# A helical minibinder against a HicB family antitoxin

The target was a HicB family antitoxin from a type II toxin-antitoxin system of Alicyclobacillus macrosporangiidus; the sequence used may represent a single domain. Its site combined a helical surface of mixed polar and hydrophobic character, neighbouring strands, and a stretch rich in glutamate and tyrosine.

Target sequence: MLEVPQIERYLFPCVFLAEPGGSYAVVFPDLENQGAYSCGSNLREAYKNAREVLEMVLRQMKKEGTPIPEPSKPEDITWHNEYEGYGGFVSLIEAWMENEDNERNRSVRVNCTIPRWMKEYADEEGLNYSQILQNGIRRQLHIEHVSG

Starting binder sequence: QDEIFDRLIELMRELARAENEDEAEAVMREMHAALDELPDETTPGFFTRVFKGIYGLKVRKQRRQQQ

Predicted starting complex, target first:
Amino acid sequence: MLEVPQIERYLFPCVFLAEPGGSYAVVFPDLENQGAYSCGSNLREAYKNAREVLEMVLRQMKKEGTPIPEPSKPEDITWHNEYEGYGGFVSLIEAWMENEDNERNRSVRVNCTIPRWMKEYADEEGLNYSQILQNGIRRQLHIEHVSG
Amino acid sequence: QDEIFDRLIELMRELARAENEDEAEAVMREMHAALDELPDETTPGFFTRVFKGIYGLKVRKQRRQQQ
């Protein structure tokens, strides 16, 4: 039986701290010593930037072989007692990382069937079944979202 | 460019681990110098946002502890 490809998913709590004027600072408490901080001029940008820094920090840690810590439970984060400021909240941020192992990226055969009419049109148009299948799978797994 | 990127990553970590304002300011000067080596962009860069986040929150944390 072939091994199922591994997609590593990481879910870390992030503290969003309000600032005057509607901007936000962000920090991942479990990754503070790795520089997992950012900011945004509004909430939407701060959220996007939080995802970017989480992915960058985790990718760098994996590249260097640094152990990724166990995420804290969001209810255990005591941001109120740590930062002078105007308020904040905890949110969960997910990052997805593909295994860079050559064995993981190795092509394997997949057997499937499609309706005859679909095959006839696809063959006439010269479609690449393998690429279409791969793109469909990436979409279903939500892994095209943040490829760098 | 990859060398500058790796240096900026290390400076992020050094800033996050700085224990006093003198250490943090020294790292910030190195980061500004390293950022000047990157192509000029019209929007704030990834590293600028990270550095602002780290420095700002360390100040807010320090002020909280002084209360």

The 67-residue binder met this site with helices 1 and 3. Every structure here was predicted, and every verdict on binding was computed from those models rather than measured. Each variant was made from, and compared with, the best design so far, called the baseline. Changes always refer to binder residues.

## The polar rim and the centre of helix 3

R17Y+K61M underperformed the starting design by a wide margin in silico. Binder Arg17 had hydrogen-bonded to the backbone of target Asn33, while binder Lys61 had formed salt bridges with target Glu32 and Glu82 and rested against Tyr83. Methionine cannot replace that charge pairing, but the variant could not be placed reliably, leaving each change's share unclear.

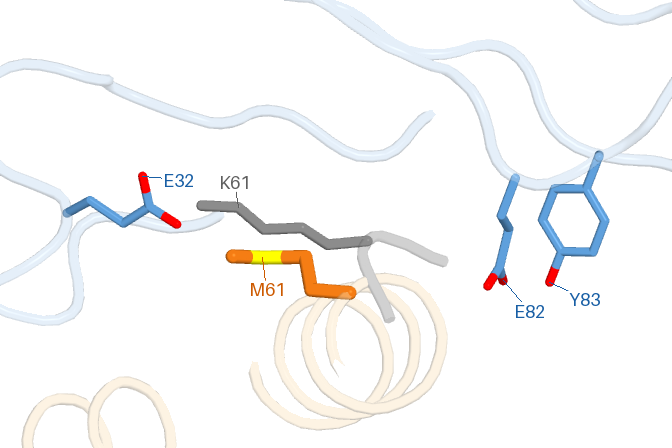
K61M beside target Glu32, Glu82 and Tyr83, with the old side chain in gray, the new one in orange and target residues in blue. These views use one predicted model apiece and draw its polar contacts as dashes; the text goes by what most predictions agree on, which may be fewer bonds.

With F5L+I54P+R60V+R63M, the modelled interface deteriorated severely. Binder Ile54 had lain against target Gly35 and Tyr37, and binder Arg60 had paired with target Glu19. Their replacements, like Leu5, found no stable partner, and the binder shifted, bringing its Met63 onto target Tyr37. Proline lacks the backbone NH that a helix relies on, so distortion of helix 3 was a plausible contributor.

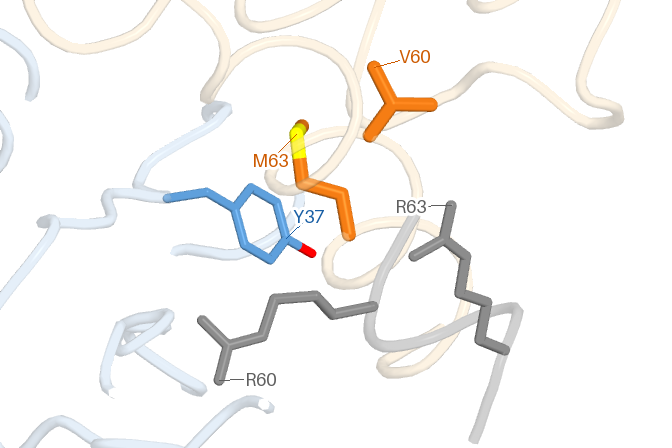
R60V+R63M with target Tyr37, the old binder superimposed on the new pose.

F46I+V50A raised predicted affinity and became the baseline. Binder Ile46 kept the phenylalanine's contacts with target Glu52 and Met56, though not Val53. Binder Ala50 only grazed target Gly35, Tyr37, Ser38 and Val53, whereas valine had pressed on Val53. Meanwhile, binder Phe47 reached target Met56, and binder Asp6 gained a hydrogen bond to target Gln60. The smaller side chains may together have let the helices seat more comfortably.

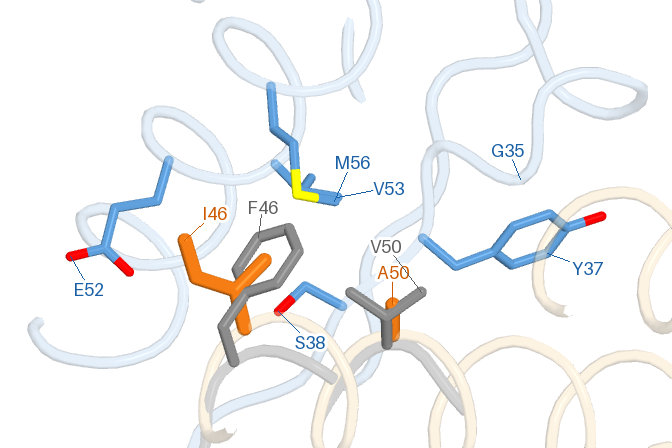
F46I+V50A among target Gly35, Tyr37, Ser38, Glu52, Val53 and Met56.

## The target's strands and the contacts of helix 1

Predicted affinity fell sharply with R13I+G53A+I54R+R64L, and no dependable binding pose emerged. The variant removed binder Arg13's hydrogen bond to target Gln34 and its salt bridge to Glu64, along with the arginine that lay along target Glu82, Tyr83 and Glu84. It also added bulk and charge where binder Gly53 and Ile54 had faced target Tyr37. Any of these could have been damaging.

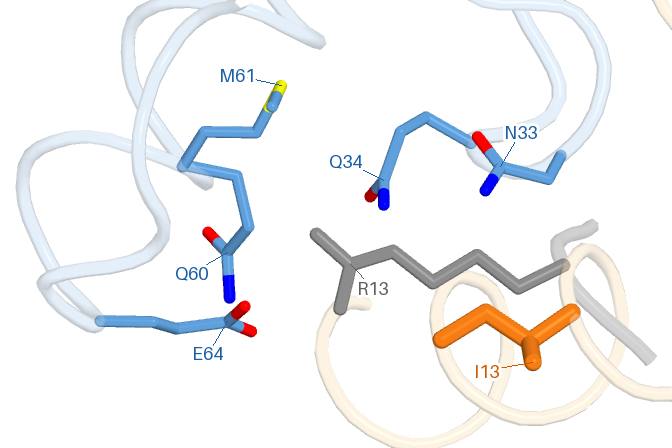
R13I near target Asn33, Gln34, Gln60 and Glu64, with the variant overlaid on the earlier pose.

L57A+R60K underperformed the baseline in silico. Binder Leu57 had occupied a hydrophobic patch formed by target Leu17, Ala25, Val27, Tyr37 and Tyr83, of which alanine merely brushed Tyr37. Binder Lys60 leaned on target Glu82 and, despite keeping the positive charge, lost arginine's salt bridge to target Glu19. Leaving the patch uncovered probably contributed, although neither change was tested alone.

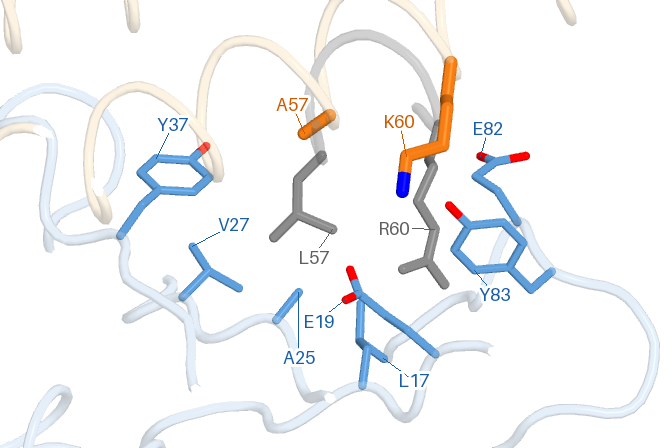
L57A+R60K with target Leu17, Glu19, Ala25, Val27, Tyr37, Glu82 and Tyr83.

D6E+F47W brought a large drop in predicted affinity. In the baseline, binder Asp6 engaged target Gln60 and Lys63, and binder Phe47 sat against target Met56; the variant's position was too uncertain to assign contacts. Since glutamate preserves aspartate's charge, crowding by the larger tryptophan ring seemed the likelier cause.

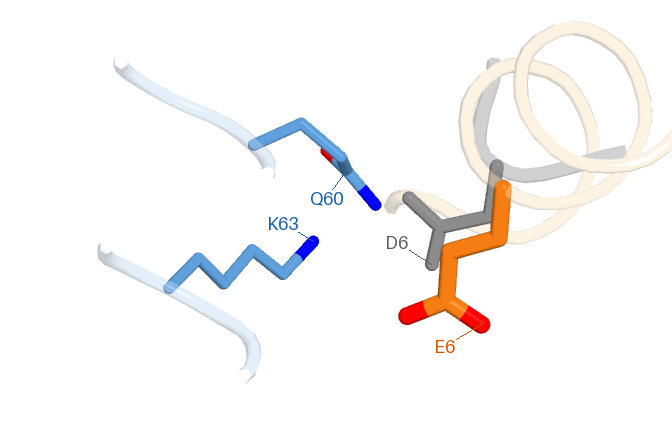
D6E beside target Gln60 and Lys63, with the variant placed in the earlier pose.

The modelled interface deteriorated with L57R+R60L. Of the target's hydrophobic patch, binder Arg57 retained only Tyr37. Binder Leu60 touched target Glu82 and Tyr83 but could not pair with Glu19. A charged guanidinium group is costly to bury, which may explain why arginine covered the patch less fully than leucine had.

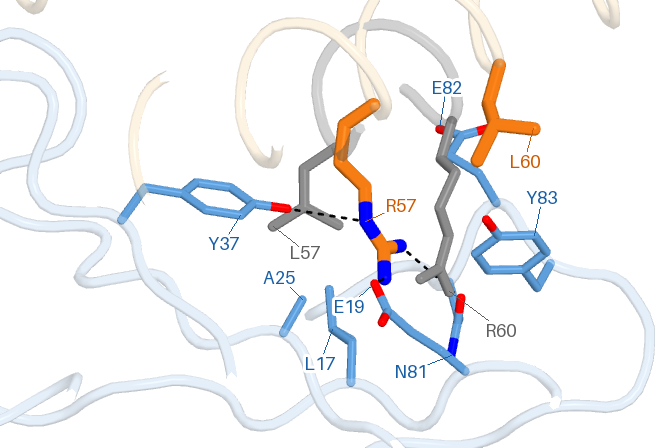
L57R+R60L with target Leu17, Glu19, Ala25, Tyr37, Glu82 and Tyr83.

R17N+P44A outperformed the baseline in silico, and both changes were carried forward. Binder Arg17 had by then only skimmed target Asn33, whereas the shorter asparagine nestled against it and hydrogen-bonded to its backbone. Binder position 44 made no lasting target contact in either form, but removing proline may have adjusted the start of helix 3, where Ile46 gained contact with target Val53. The gain came even though binder Arg60 lost its hydrogen bonds to the backbone of target Glu84.

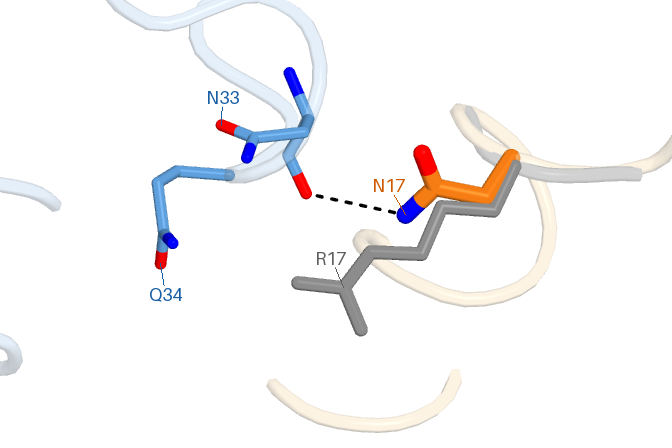
R17N next to target Asn33 and Gln34.

F5H+L57W left predicted affinity about level and was not retained. Binder Trp57 covered target Leu17, Ala25, Val27 and Tyr37, though not Tyr83, suggesting that the patch could accept a larger hydrophobic group. Binder His5 had a looser hold on target Met56 than phenylalanine, while binder Ile9 picked up contact with that methionine, perhaps compensating.

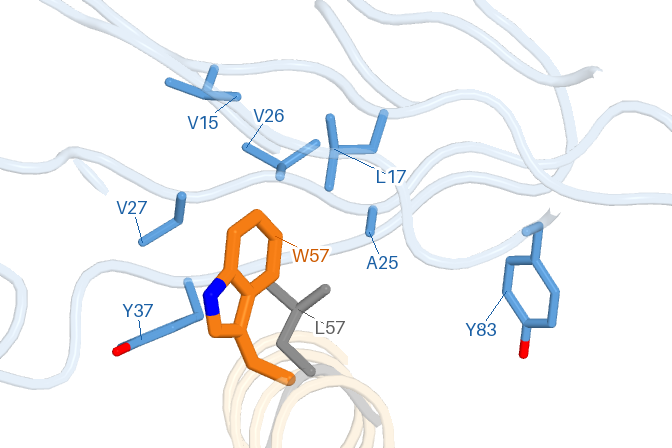
L57W against target Leu17, Ala25, Val27, Tyr37 and Tyr83.

## Helix 3 along target Cys39 and Val53

Predicted affinity fell with I46T+R49W+I54V+L57Q. Binder Thr46 kept its neighbours and added a hydrogen bond to target Glu52, and binder Val54 fitted against target Gly35 and Tyr37. Binder Trp49 lay over target Cys39, Gly40 and Asn49, but gave up arginine's hydrogen bond to Asn49 and salt bridge to Glu52. The binder's polar Gln57 reached only Tyr37 in the target's hydrophobic patch. The losses at positions 49 and 57 offered the most likely explanation.

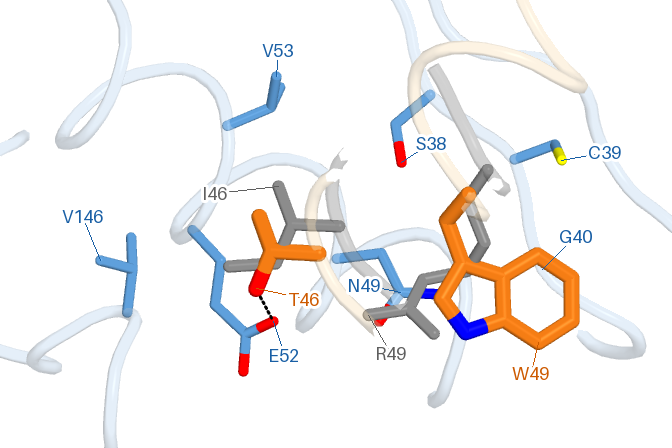
I46T+R49W with target Cys39, Gly40, Asn49, Glu52 and Val53.

F47L+A50V, although chemically modest, made the modelled interface much worse. Binder Leu47 still met target Met56, and the restored Val50 again pressed on target Val53. Farther along the helix, however, binder Lys52, Leu57 and Lys61 lost their packing against target Cys39, Val27 and Glu82, respectively. Valine may have propped the helix away from the surface, consistent with the earlier gain from F46I+V50A, but neither variant isolated position 50.

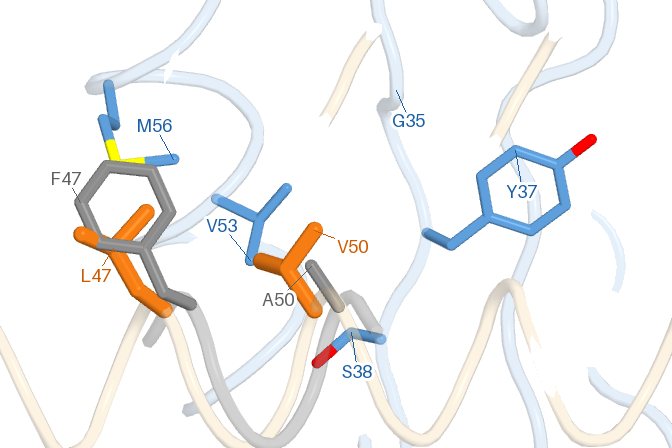
F47L+A50V among target Gly35, Tyr37, Ser38, Val53 and Met56.

K52E+G53R greatly underperformed in silico and yielded no trustworthy arrangement of the complex. Binder Lys52 had rested on target Cys39, and binder Gly53 had lightly touched target Tyr37 and Ser38. An arginine probably had too little room where glycine faced the strand, and the neighbouring charge reversal may have added to the cost.

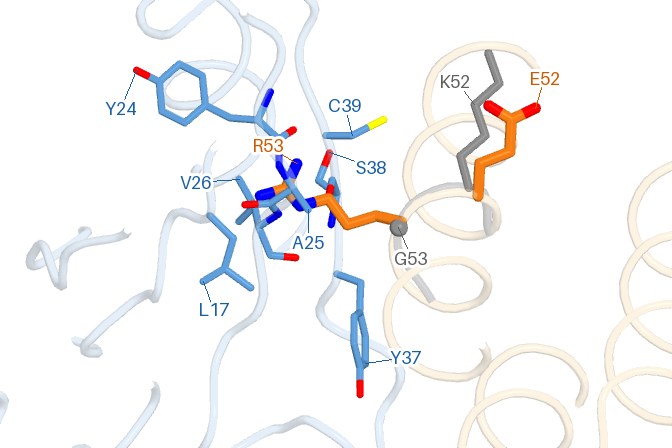
K52E+G53R near target Ala25, Tyr37, Ser38 and Cys39, with the variant overlaid on the earlier pose.

## Helix 1 and the far end of helix 3

The modelled interface improved with Q1N+D6E+H32R+Q62F, which became the baseline. Only position 6 touched the target consistently: binder Glu6 kept the salt bridge to target Lys63 and added a hydrogen bond to Gln60, despite approaching the like-charged target Glu64. Its longer reach may have helped, although indirect effects of the other changes could not be excluded. The result also cast more suspicion on tryptophan in D6E+F47W.

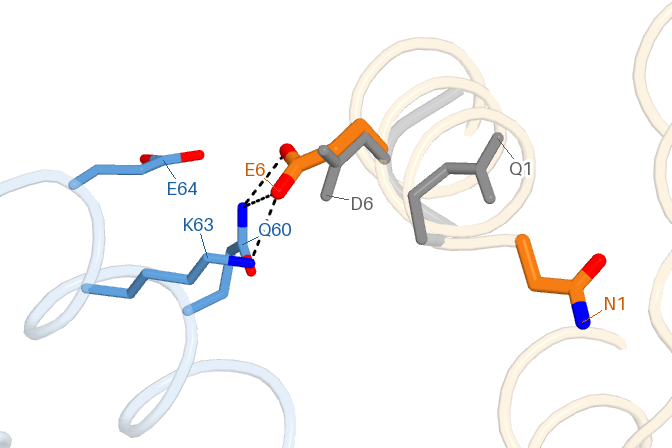
Q1N+D6E, shown with target Gln60, Lys63 and Glu64.

E37R+P39Q+F47Y+R60H lowered predicted affinity steeply. Binder positions 37 and 39 stayed off the interface, binder Tyr47 still met target Met56, and binder His60 kept arginine's contact with target Tyr86 while hydrogen-bonding to the backbone of Glu84. The losses appeared in helix 1, where Phe5 left target Met56 and Glu6 released target Gln60 and Lys63. Contacts at the changed positions did not explain this.

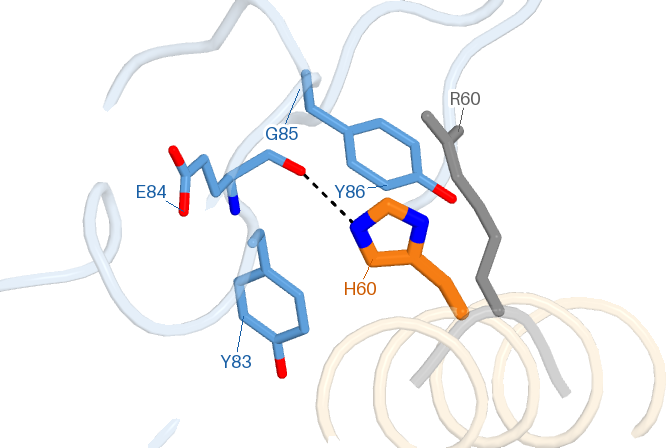
R60H beside target Tyr83, Glu84, Gly85 and Tyr86.

D2R+E14A+A33E+R60H performed much like the baseline in silico and was not adopted. Binder Arg2 came near the similarly charged target Lys63, while binder positions 14 and 33 had no persistent partners. Binder His60 again lay against target Tyr86. Histidine thus appeared tolerable there, pointing to E37R, P39Q or F47Y as the source of the preceding decline.

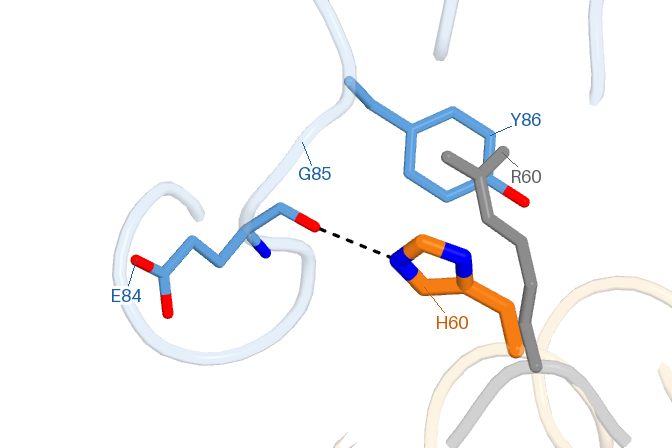
R60H with target Glu84, Gly85 and Tyr86.

With E6D+M12A+M31K+Q66A, predicted affinity was essentially unchanged, and the baseline stood. Binder Asp6 engaged both target Gln60 and Lys63, suggesting that the acidic group mattered more than side-chain length. Binder Ala12 lost methionine's contact with target Met56 and scarcely reached Gly35, while binder Phe5 gained contact with target Gln60. Binder positions 31 and 66 remained outside the interface.

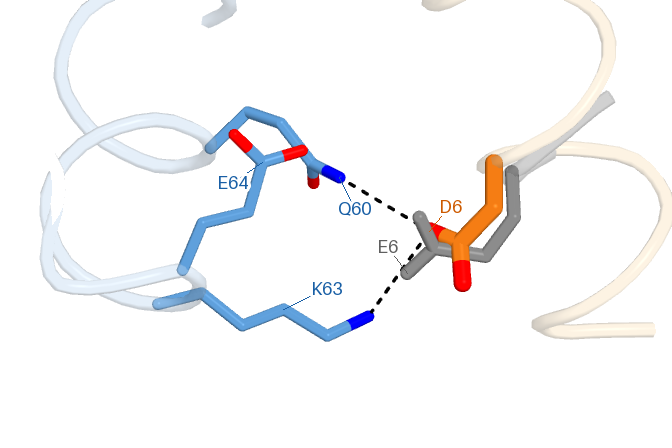
E6D near target Gln60, Lys63 and Glu64.

I9V+R13D caused a major deterioration of the modelled interface. Binder Asp13 kept none of arginine's interactions with target Gln34 and Glu64. The binder changed position, its Val9 meeting target Gln34 where isoleucine had met Gln60, and its Glu6 parted from target Gln60 and Lys63. Replacing a long cation with a short anion near target Glu64 plausibly drove the movement, though I9V may have contributed.

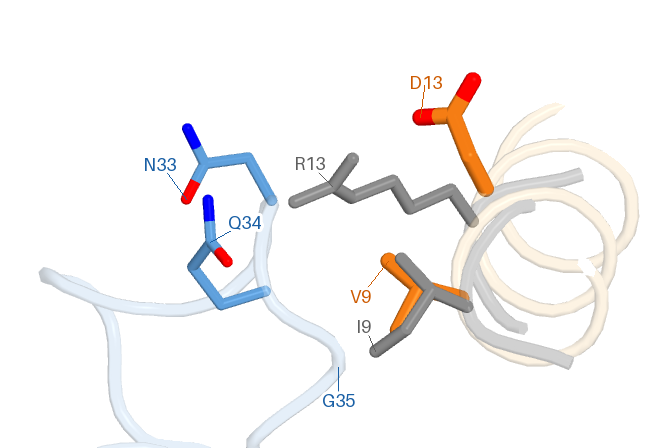
I9V+R13D with target Asn33, Gln34 and Gly35, the old binder superimposed on the new pose.

## The whole interface

The best design was the baseline established by Q1N+D6E+H32R+Q62F, which also carried F46I+V50A and R17N+P44A. It far outperformed the starting design in silico, and its interface was predicted with confidence.

Final binder sequence: NDEIFERLIELMRELANAENEDEAEAVMREMRAALDELPDETTAGIFTRAFKGIYGLKVRKFRRQQQ

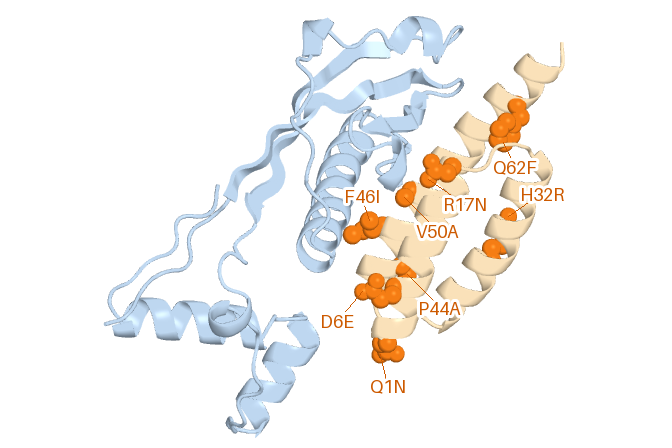
The final complex, with the target in pale blue, the binder in pale orange and side chains that differ from the start as orange spheres.

On binder helix 1, the predictions favored complementary polar groups: either acidic residue at position 6 for target Gln60 and Lys63, arginine at 13 for target Gln34 and Glu64, and asparagine at 17 for the backbone of target Asn33.

On helix 3, they favored Ile46 and Phe47 against target Met56, Arg49 for target Asn49 and Glu52, and very small residues at 50 and 53 facing the strand. Beyond these, the preferred designs placed Ile54 on target Tyr37, a sizeable hydrophobic residue at 57 (leucine or tryptophan) over target Leu17 and Ala25, and Lys61 by target Glu82. Binder positions 5, 12 and 60 appeared more forgiving.

Because changes always came in groups, these preferences remained inferences. The predictions argued against added bulk at 50 or 53, proline or charge at 54, small or polar residues at 57, replacement of Phe47, and loss of the positive charges at 13, 49 and 61.